# Side-chain replacements in a minibinder against an IrrE-like domain

The target is an IrrE N-terminal-like domain-containing protein, or possibly one domain of it. Its binding site is mostly helical, with some loop residues, and mixes nonpolar, polar and charged side chains.

Target sequence: MTADDLLTYAQAHGLHIIECPLPGTLCGLYDDTTRTIYLHDRLNGRQRRCTLLHELIHAHYHDGPRTGPYGAREEQRTRRLTASTLISLPEYRLAEQIYDGDVYRMACELDVTVQVLRDYQALLVEQPAAMTAQRAYA

Starting minibinder, 68 residues: PEGMTPAELVREISQYVKEHPPEVTLPELIGLSFGMKLAKLYARIGDPEVERMAKETLIPVLRSFRAH

Predicted starting complex, target first:
Amino acid sequence: MTADDLLTYAQAHGLHIIECPLPGTLCGLYDDTTRTIYLHDRLNGRQRRCTLLHELIHAHYHDGPRTGPYGAREEQRTRRLTASTLISLPEYRLAEQIYDGDVYRMACELDVTVQVLRDYQALLVEQPAAMTAQRAYA
Amino acid sequence: PEGMTPAELVREISQYVKEHPPEVTLPELIGLSFGMKLAKLYARIGDPEVERMAKETLIPVLRSFRAH
Repeated sequence: MTADDLLTYAQAHGLHIIECPLPGTLCGLYDDTTRTIYLHDRLNGRQRRCTLLHELIHAHYHDGPRTGPYGAREEQRTRRLTASTLISLPEYRLAEQIYDGDVYRMACELDVTVQVLRDYQALLVEQPAAMTAQRAYA
Repeated sequence: PEGMTPAELVREISQYVKEHPPEVTLPELIGLSFGMKLAKLYARIGDPEVERMAKETLIPVLRSFRAH
């Protein structure tokens, strides 16, 4: 699944995509009021693909501009779905074996950002039973 | 669909997505993408567990498209 595939999906579903500078360290942002995804305009290809999927998941759930516990739960759900979509357990195990847990080399091999890889690793620690059953949820 | 290989499932679903792009849901797009990665891995390493995972991912996606 390429960034262009995700853009095509977004446009077909009435989502607006704007590439522009964003405040702080934000790679992306979703505004459900306008159904608009904002992408930072200087992302590399890997960042852009990971960020676009992340914002599409927010759009799928119609996530609002929320702060506090609601915003945190929406963001955690979204990061977990992004990681579990982009990385499978067999791919992860093979990359870990090849690179001896070098997160930077593994992220390159899996074609994800280091943050997405770390989010996947957190899933493995937090939900061992769910990750063992990943064969049903791939 | 249970008798189809992962590669056959990918081809069938990909043809449907090409013909009907406005009707694809995000879960269908995600499932297809994830299943394609597993099918590609299976073609490289031949692990029956990877084949099973690919089919468990792709069969529900195909059924979802056929239900449109």

All structures and binding outcomes here are computed predictions, not laboratory measurements. Each round alters the current lead, the best design so far, beginning with this starting sequence.

## Round 1

Gain, loss or no change from tyrosine in place of Leu26 and tryptophan in place of Thr57 in the binder?

Result: A large predicted loss. Leu26, in the binder's second helix, rests against target Tyr9, Ile57 and His60, while binder Thr57 makes no lasting contact. The variant cannot be placed reliably on the target. Tyrosine may fit leucine's niche poorly, but either replacement could be responsible.

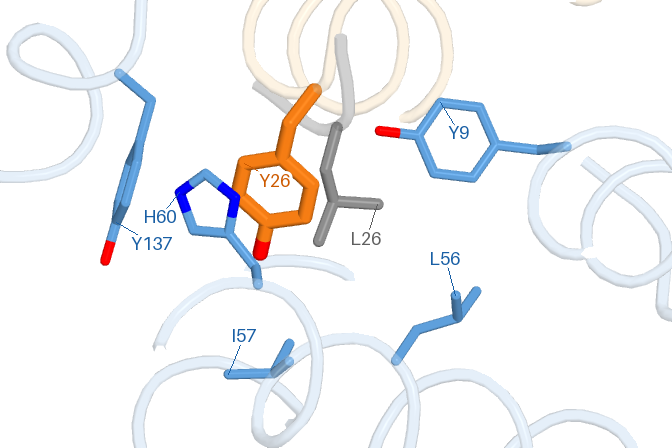
Tyrosine in place of Leu26 near target Tyr9, Ile57 and His60, with the old side chain gray, the new one orange and target residues blue. Only one of the repeated predictions is pictured each time, with dashes for its possible hydrogen bonds; a bond that most other predictions lack is treated as absent in the text.

## Round 2

Claim: a variant with valine in place of Met53 and the current lead bind about equally. True or false?

Result: False; the variant is predicted to bind far worse. Met53, in the binder's third helix, touches target Pro90, and with valine no convincing complex forms. The shorter, branched side chain may fail to reproduce methionine's fit.

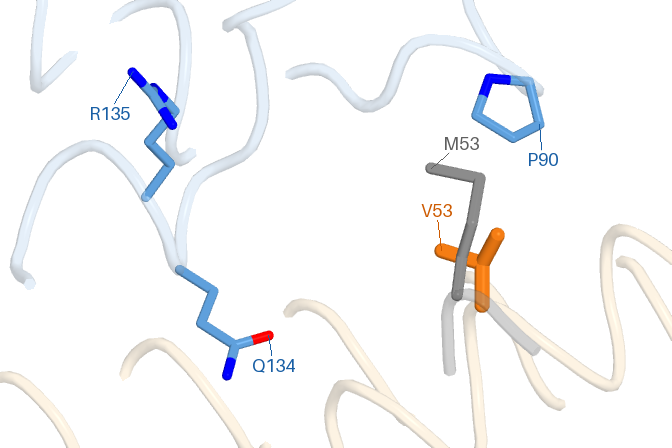
Valine in place of Met53, with target Pro90, Gln134 and Arg135.

## Round 3

Would leucine in place of Phe34 and isoleucine in place of Glu56 hurt the binder's grip?

Result: Yes, they are expected to weaken binding. Phe34 lies against target Thr85 and Ser88, whereas leucine keeps only Ser88. Isoleucine loses Glu56's glancing contact with target Arg135. Binder Lys37 also comes near target Arg49, a possible repulsion between positive charges. Neither replacement can be blamed alone.

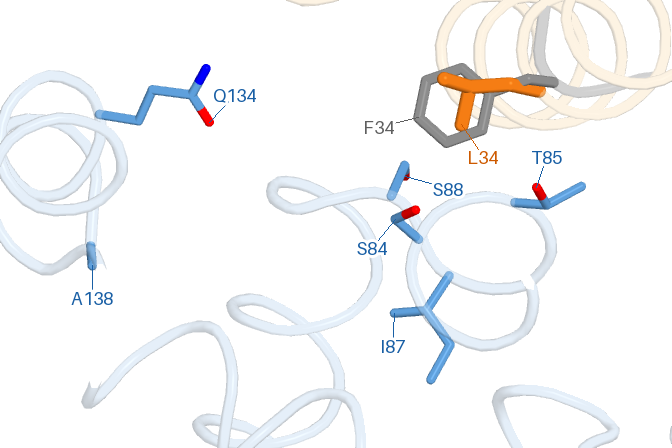
Leucine in place of Phe34, with target Thr85, Ser88 and Gln134.

## Round 4

With valine in place of Ile30, does the binder hold the target more tightly than the current lead?

Result: Yes, it is predicted to bind more tightly. Isoleucine meets target Thr85, and valine keeps that contact while adding target Met1 and Tyr137. Valine is smaller, so the added contacts probably reflect the second helix settling differently. This variant becomes the current lead.

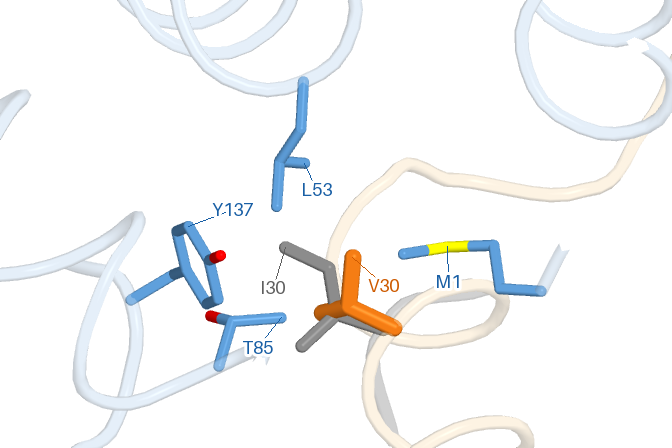
Valine in place of Ile30, with target Met1, Thr85 and Tyr137.

## Round 5

Gain, loss or no change from tyrosine in place of binder Arg44?

Result: A predicted loss. Arginine only grazes target Leu94, and tyrosine finds no stable partner. These contacts do not explain the drop, although losing a positive charge might matter.

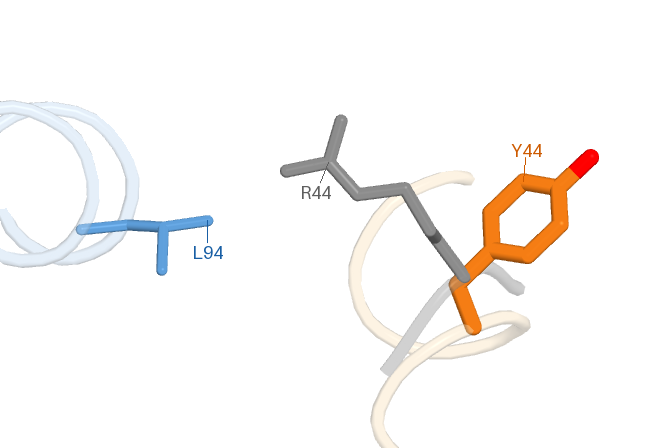
Tyrosine in place of Arg44, with target Leu94.

## Round 6

Claim: threonine in place of Ser33 and arginine in place of Leu41 leave the binder's affinity about the same. True or false?

Result: False; modelled binding is far worse. In the lead, Ser33 touches target Met1 and Leu41 covers target Pro90. The variant has no dependable binding position. Arginine may put charge against a nonpolar ring, or threonine's branch may disturb the helix.

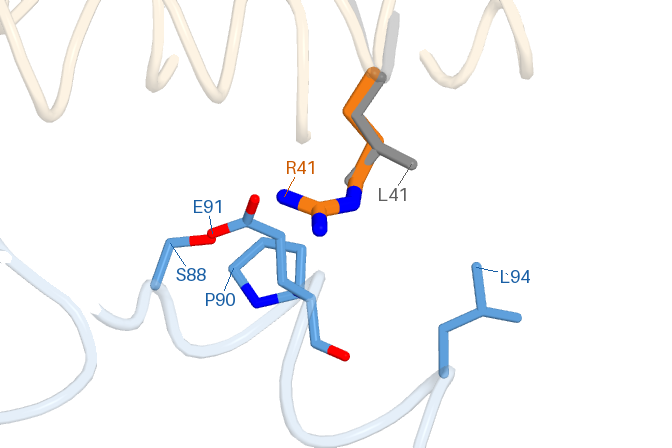
Arginine in place of Leu41, overlaid on the lead's pose, with target Pro90, Glu91 and Leu94.

## Round 7

Would phenylalanine in place of Arg44 and leucine in place of Met53 hurt the binder's grip?

Result: Yes, predicted binding weakens greatly. The lead's Arg44 brushes target Leu94 and its Met53 meets target Pro90, but the variant's placement is too uncertain to assign contacts. Both positions have already fared badly when altered singly, so both replacements may contribute.

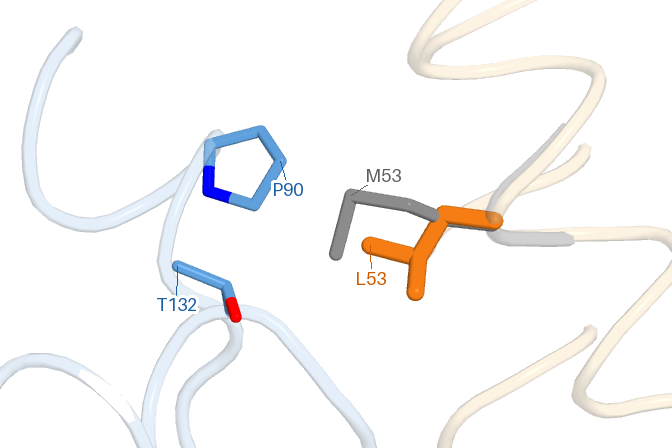
Leucine in place of Met53, overlaid on the lead's pose, with target Pro90 and Thr132.

## Round 8

With isoleucine in place of Leu26 and serine in place of Phe34, does the binder hold on more tightly than the current lead?

Result: No; computed binding is far weaker, and no reliable complex emerges. Leu26 normally fits against target Tyr9, Ile57 and His60, and Phe34 against target Thr85, Ser88 and Gln134. Isoleucine branches nearer the backbone and serine is much shorter, so packing could suffer at either patch.

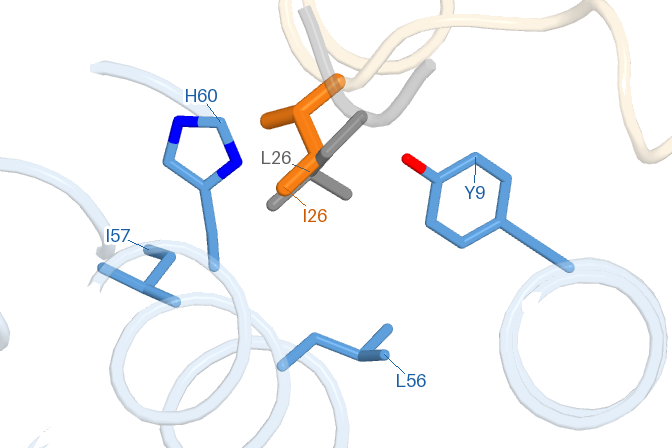
Isoleucine in place of Leu26, with target Tyr9, Leu56, Ile57 and His60.

## Round 9

Gain, loss or no change from serine in place of binder Leu26?

Result: A large predicted loss. This single replacement leaves the binder without a well-defined position. Small, polar serine presumably cannot fill the space among target Tyr9, Ile57 and His60, which suggests that leucine is a hydrophobic anchor.

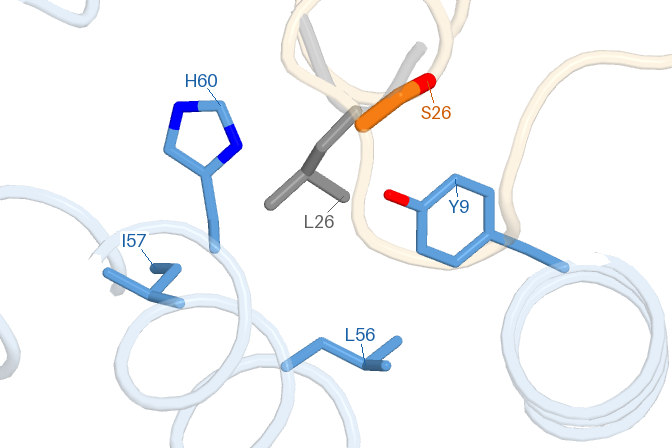
Serine in place of Leu26, overlaid on the lead's pose, with target Tyr9, Ile57 and His60.

## Round 10

Claim: a variant with isoleucine in place of Leu26 and phenylalanine in place of Val30 binds about as well as the current lead. True or false?

Result: False; it is expected to bind far worse. No trustworthy arrangement replaces Leu26's packing with target Tyr9, Ile57 and His60, or Val30's with target Met1, Thr85 and Tyr137. The rigid ring may crowd its site, but the isoleucine, shared with round 8, could account for the loss.

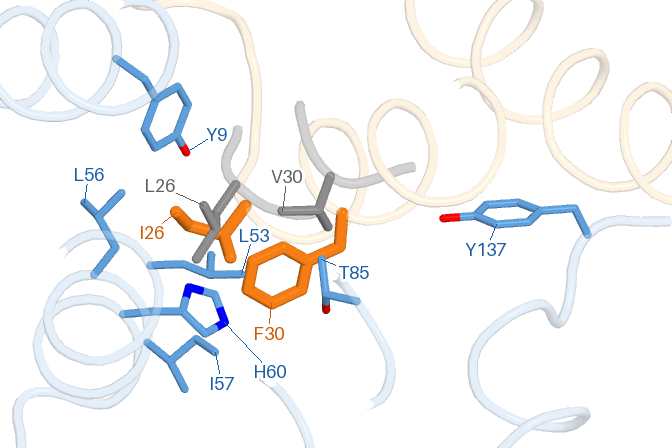
Phenylalanine in place of Val30 and isoleucine in place of Leu26, with target Tyr9, Ile57, Thr85 and Tyr137.

## Round 11

Would glutamine in place of Phe34 and arginine in place of Lys37 hurt the binder's grip?

Result: Yes, predicted binding weakens. Glutamine keeps target Thr85 and hydrogen-bonds to the backbone of target Ser84, but gives up Ser88 and Gln134. Arginine, like lysine, hydrogen-bonds to the target backbone. It forms a salt bridge with target Glu91, yet also approaches the target's positive Arg49. Repulsion there, or binder Val30's lost contact with target Met1, may outweigh the new bonds.

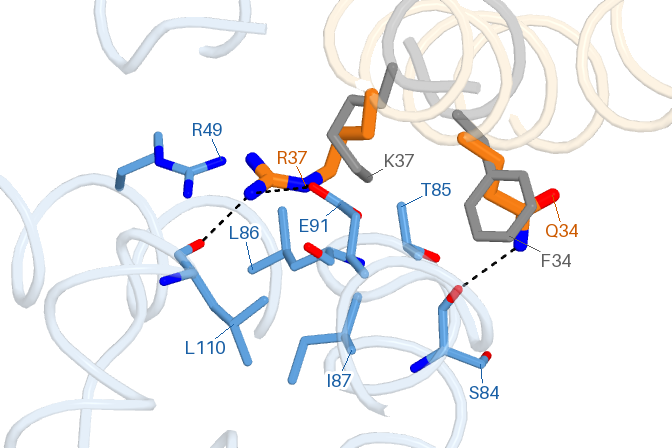
Arginine in place of Lys37 and glutamine in place of Phe34, with target Arg49, Ser84, Leu86 and Glu91.

## Round 12

With alanine in place of Pro22 and methionine in place of Val30, does the binder hold the target more tightly than the current lead?

Result: Yes, modelled binding is tighter. Loop residue Pro22 hardly reaches target Ala12, whereas alanine sits against it. Nearby, binder Pro21 and Val24 gain backbone hydrogen bonds to target His13 and Tyr9, respectively. Methionine keeps target Thr85 and Tyr137 and trades target Met1 for Ile57.

Removing proline may let the loop settle, while flexible methionine may reach further into a nonpolar patch, though neither effect is isolated. Both replacements enter the current lead.

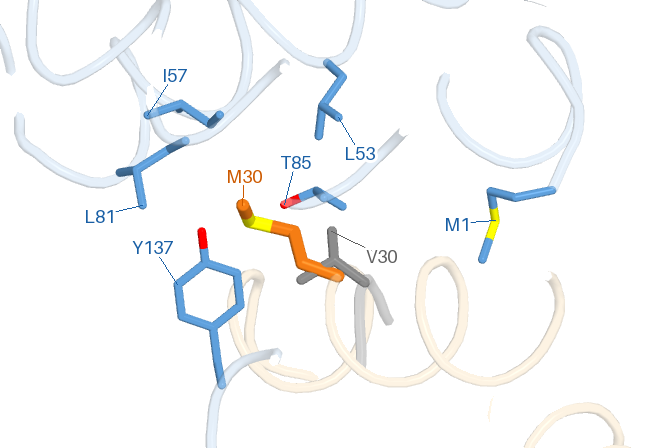
Methionine in place of Val30, with target Met1, Ile57, Thr85 and Tyr137.

## Round 13

Gain, loss or no change from lysine in place of binder Phe34?

Result: Essentially no predicted change. Phenylalanine touches target Thr85, Ser88, Gln134 and Ala136. Lysine retains Ser88 and hydrogen-bonds to the backbone of target Ser84, while binder Met30 gains target Leu81. These additions may offset the lost ring contacts. The lead keeps Phe34.

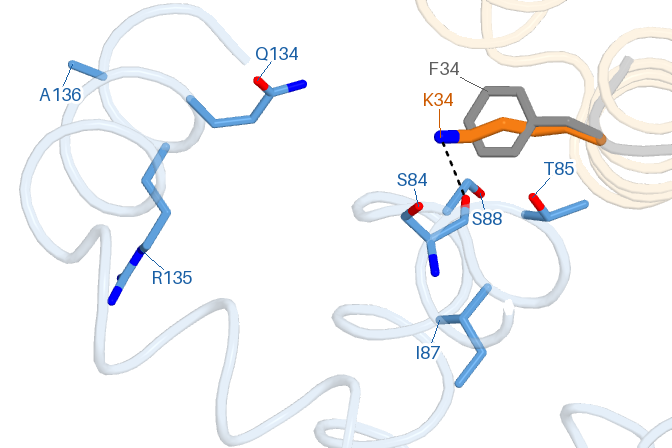
Lysine in place of Phe34, with target Ser84, Thr85, Ser88 and Gln134.

## Round 14

Claim: a variant with asparagine in place of Pro60 and the current lead bind about equally. True or false?

Result: True, as computed. Neither side chain at this third-helix position steadily engages the target, which probably explains the tolerance. Binder Phe34 loses target Ala136 at no evident cost. The lead is unchanged.

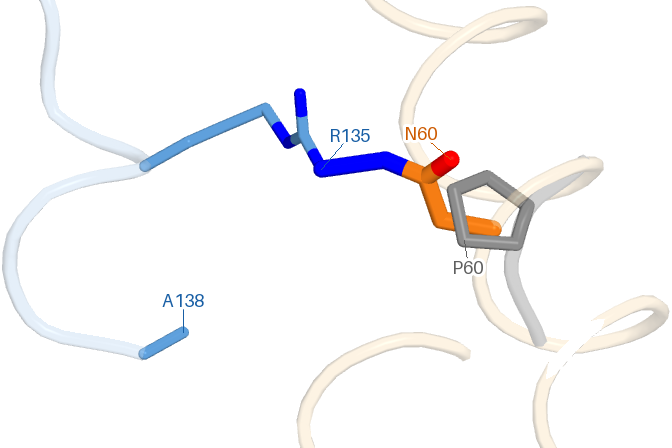
Asparagine in place of Pro60, with target Arg135 and Ala138.

## Round 15

Would tyrosines in place of Leu26 and Val50 hurt the binder's grip?

Result: Yes, they are predicted to weaken it greatly. Tyr26 keeps target Ile57 and His60 and the backbone hydrogen bond to target Tyr9, but loses packing with Tyr9 and Leu56. Binder Pro27, Met30 and Phe34 also shed contacts. Tyr50 meets target Pro90 as valine does. This points to a poor fit at position 26, although Tyr50 may contribute.

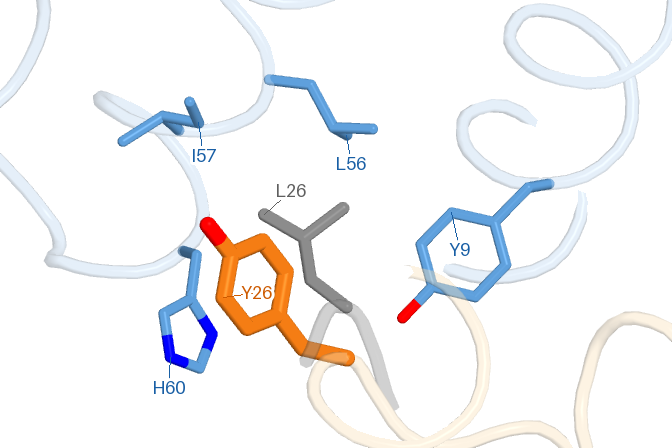
Tyrosine in place of Leu26, with target Tyr9, Leu56, Ile57 and His60.

## Round 16

With methionine in place of Pro27 and valine in place of Lys37, does the binder hold on more tightly than the current lead?

Result: No; expected binding is far weaker, with no credible bound arrangement. Pro27 had rested on target His60 and Tyr137. Lys37 had bonded to the backbones of target Leu86 and Leu110 and paired with target Glu91. Valine's side chain cannot supply those polar interactions, but the loss of proline may matter too.

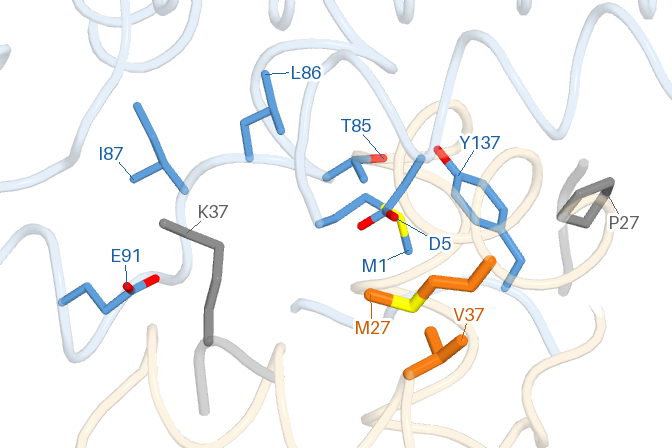
Valine in place of Lys37 and methionine in place of Pro27, overlaid on the lead's pose, with target Leu86, Glu91 and Tyr137.

## What the predictions favor

The best design is the round 12 variant, predicted to bind far better than the start. It carries alanine in place of Pro22 and methionine in place of the original Ile30.

Final sequence: PEGMTPAELVREISQYVKEHPAEVTLPELMGLSFGMKLAKLYARIGDPEVERMAKETLIPVLRSFRAH

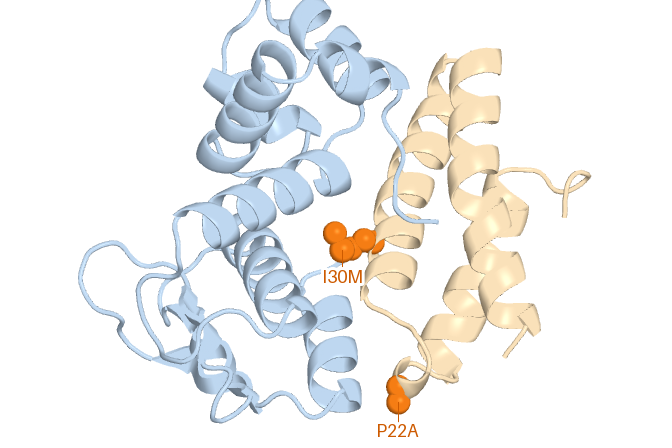
The whole final complex, with the target pale blue, the binder pale orange and the changed side chains, Ala22 and Met30, as orange spheres.

The predictions favor an interface built on the binder's second helix. Leucine at position 26 suits target Tyr9, Leu56, Ile57 and His60. Position 30 does better with valine than isoleucine, and best with methionine when accompanied by Ala22 in the preceding loop. Position 34 accepts either phenylalanine's packing or lysine's hydrogen bonding.

Further along, the best model pairs binder Lys37 and Arg44 with target Glu91 and Glu109, respectively, favoring positive side chains there. Nonpolar binder residues Leu41, Val50 and Met53 gather around target Pro90.

The clearest replacements to avoid are serine at binder position 26, tyrosine at 44 and valine at 53, each unfavorable alone. Tyrosine or isoleucine at 26, phenylalanine at 30, arginine or valine at 37, arginine at 41 and leucine at 53 also look risky, though each appears only alongside another replacement.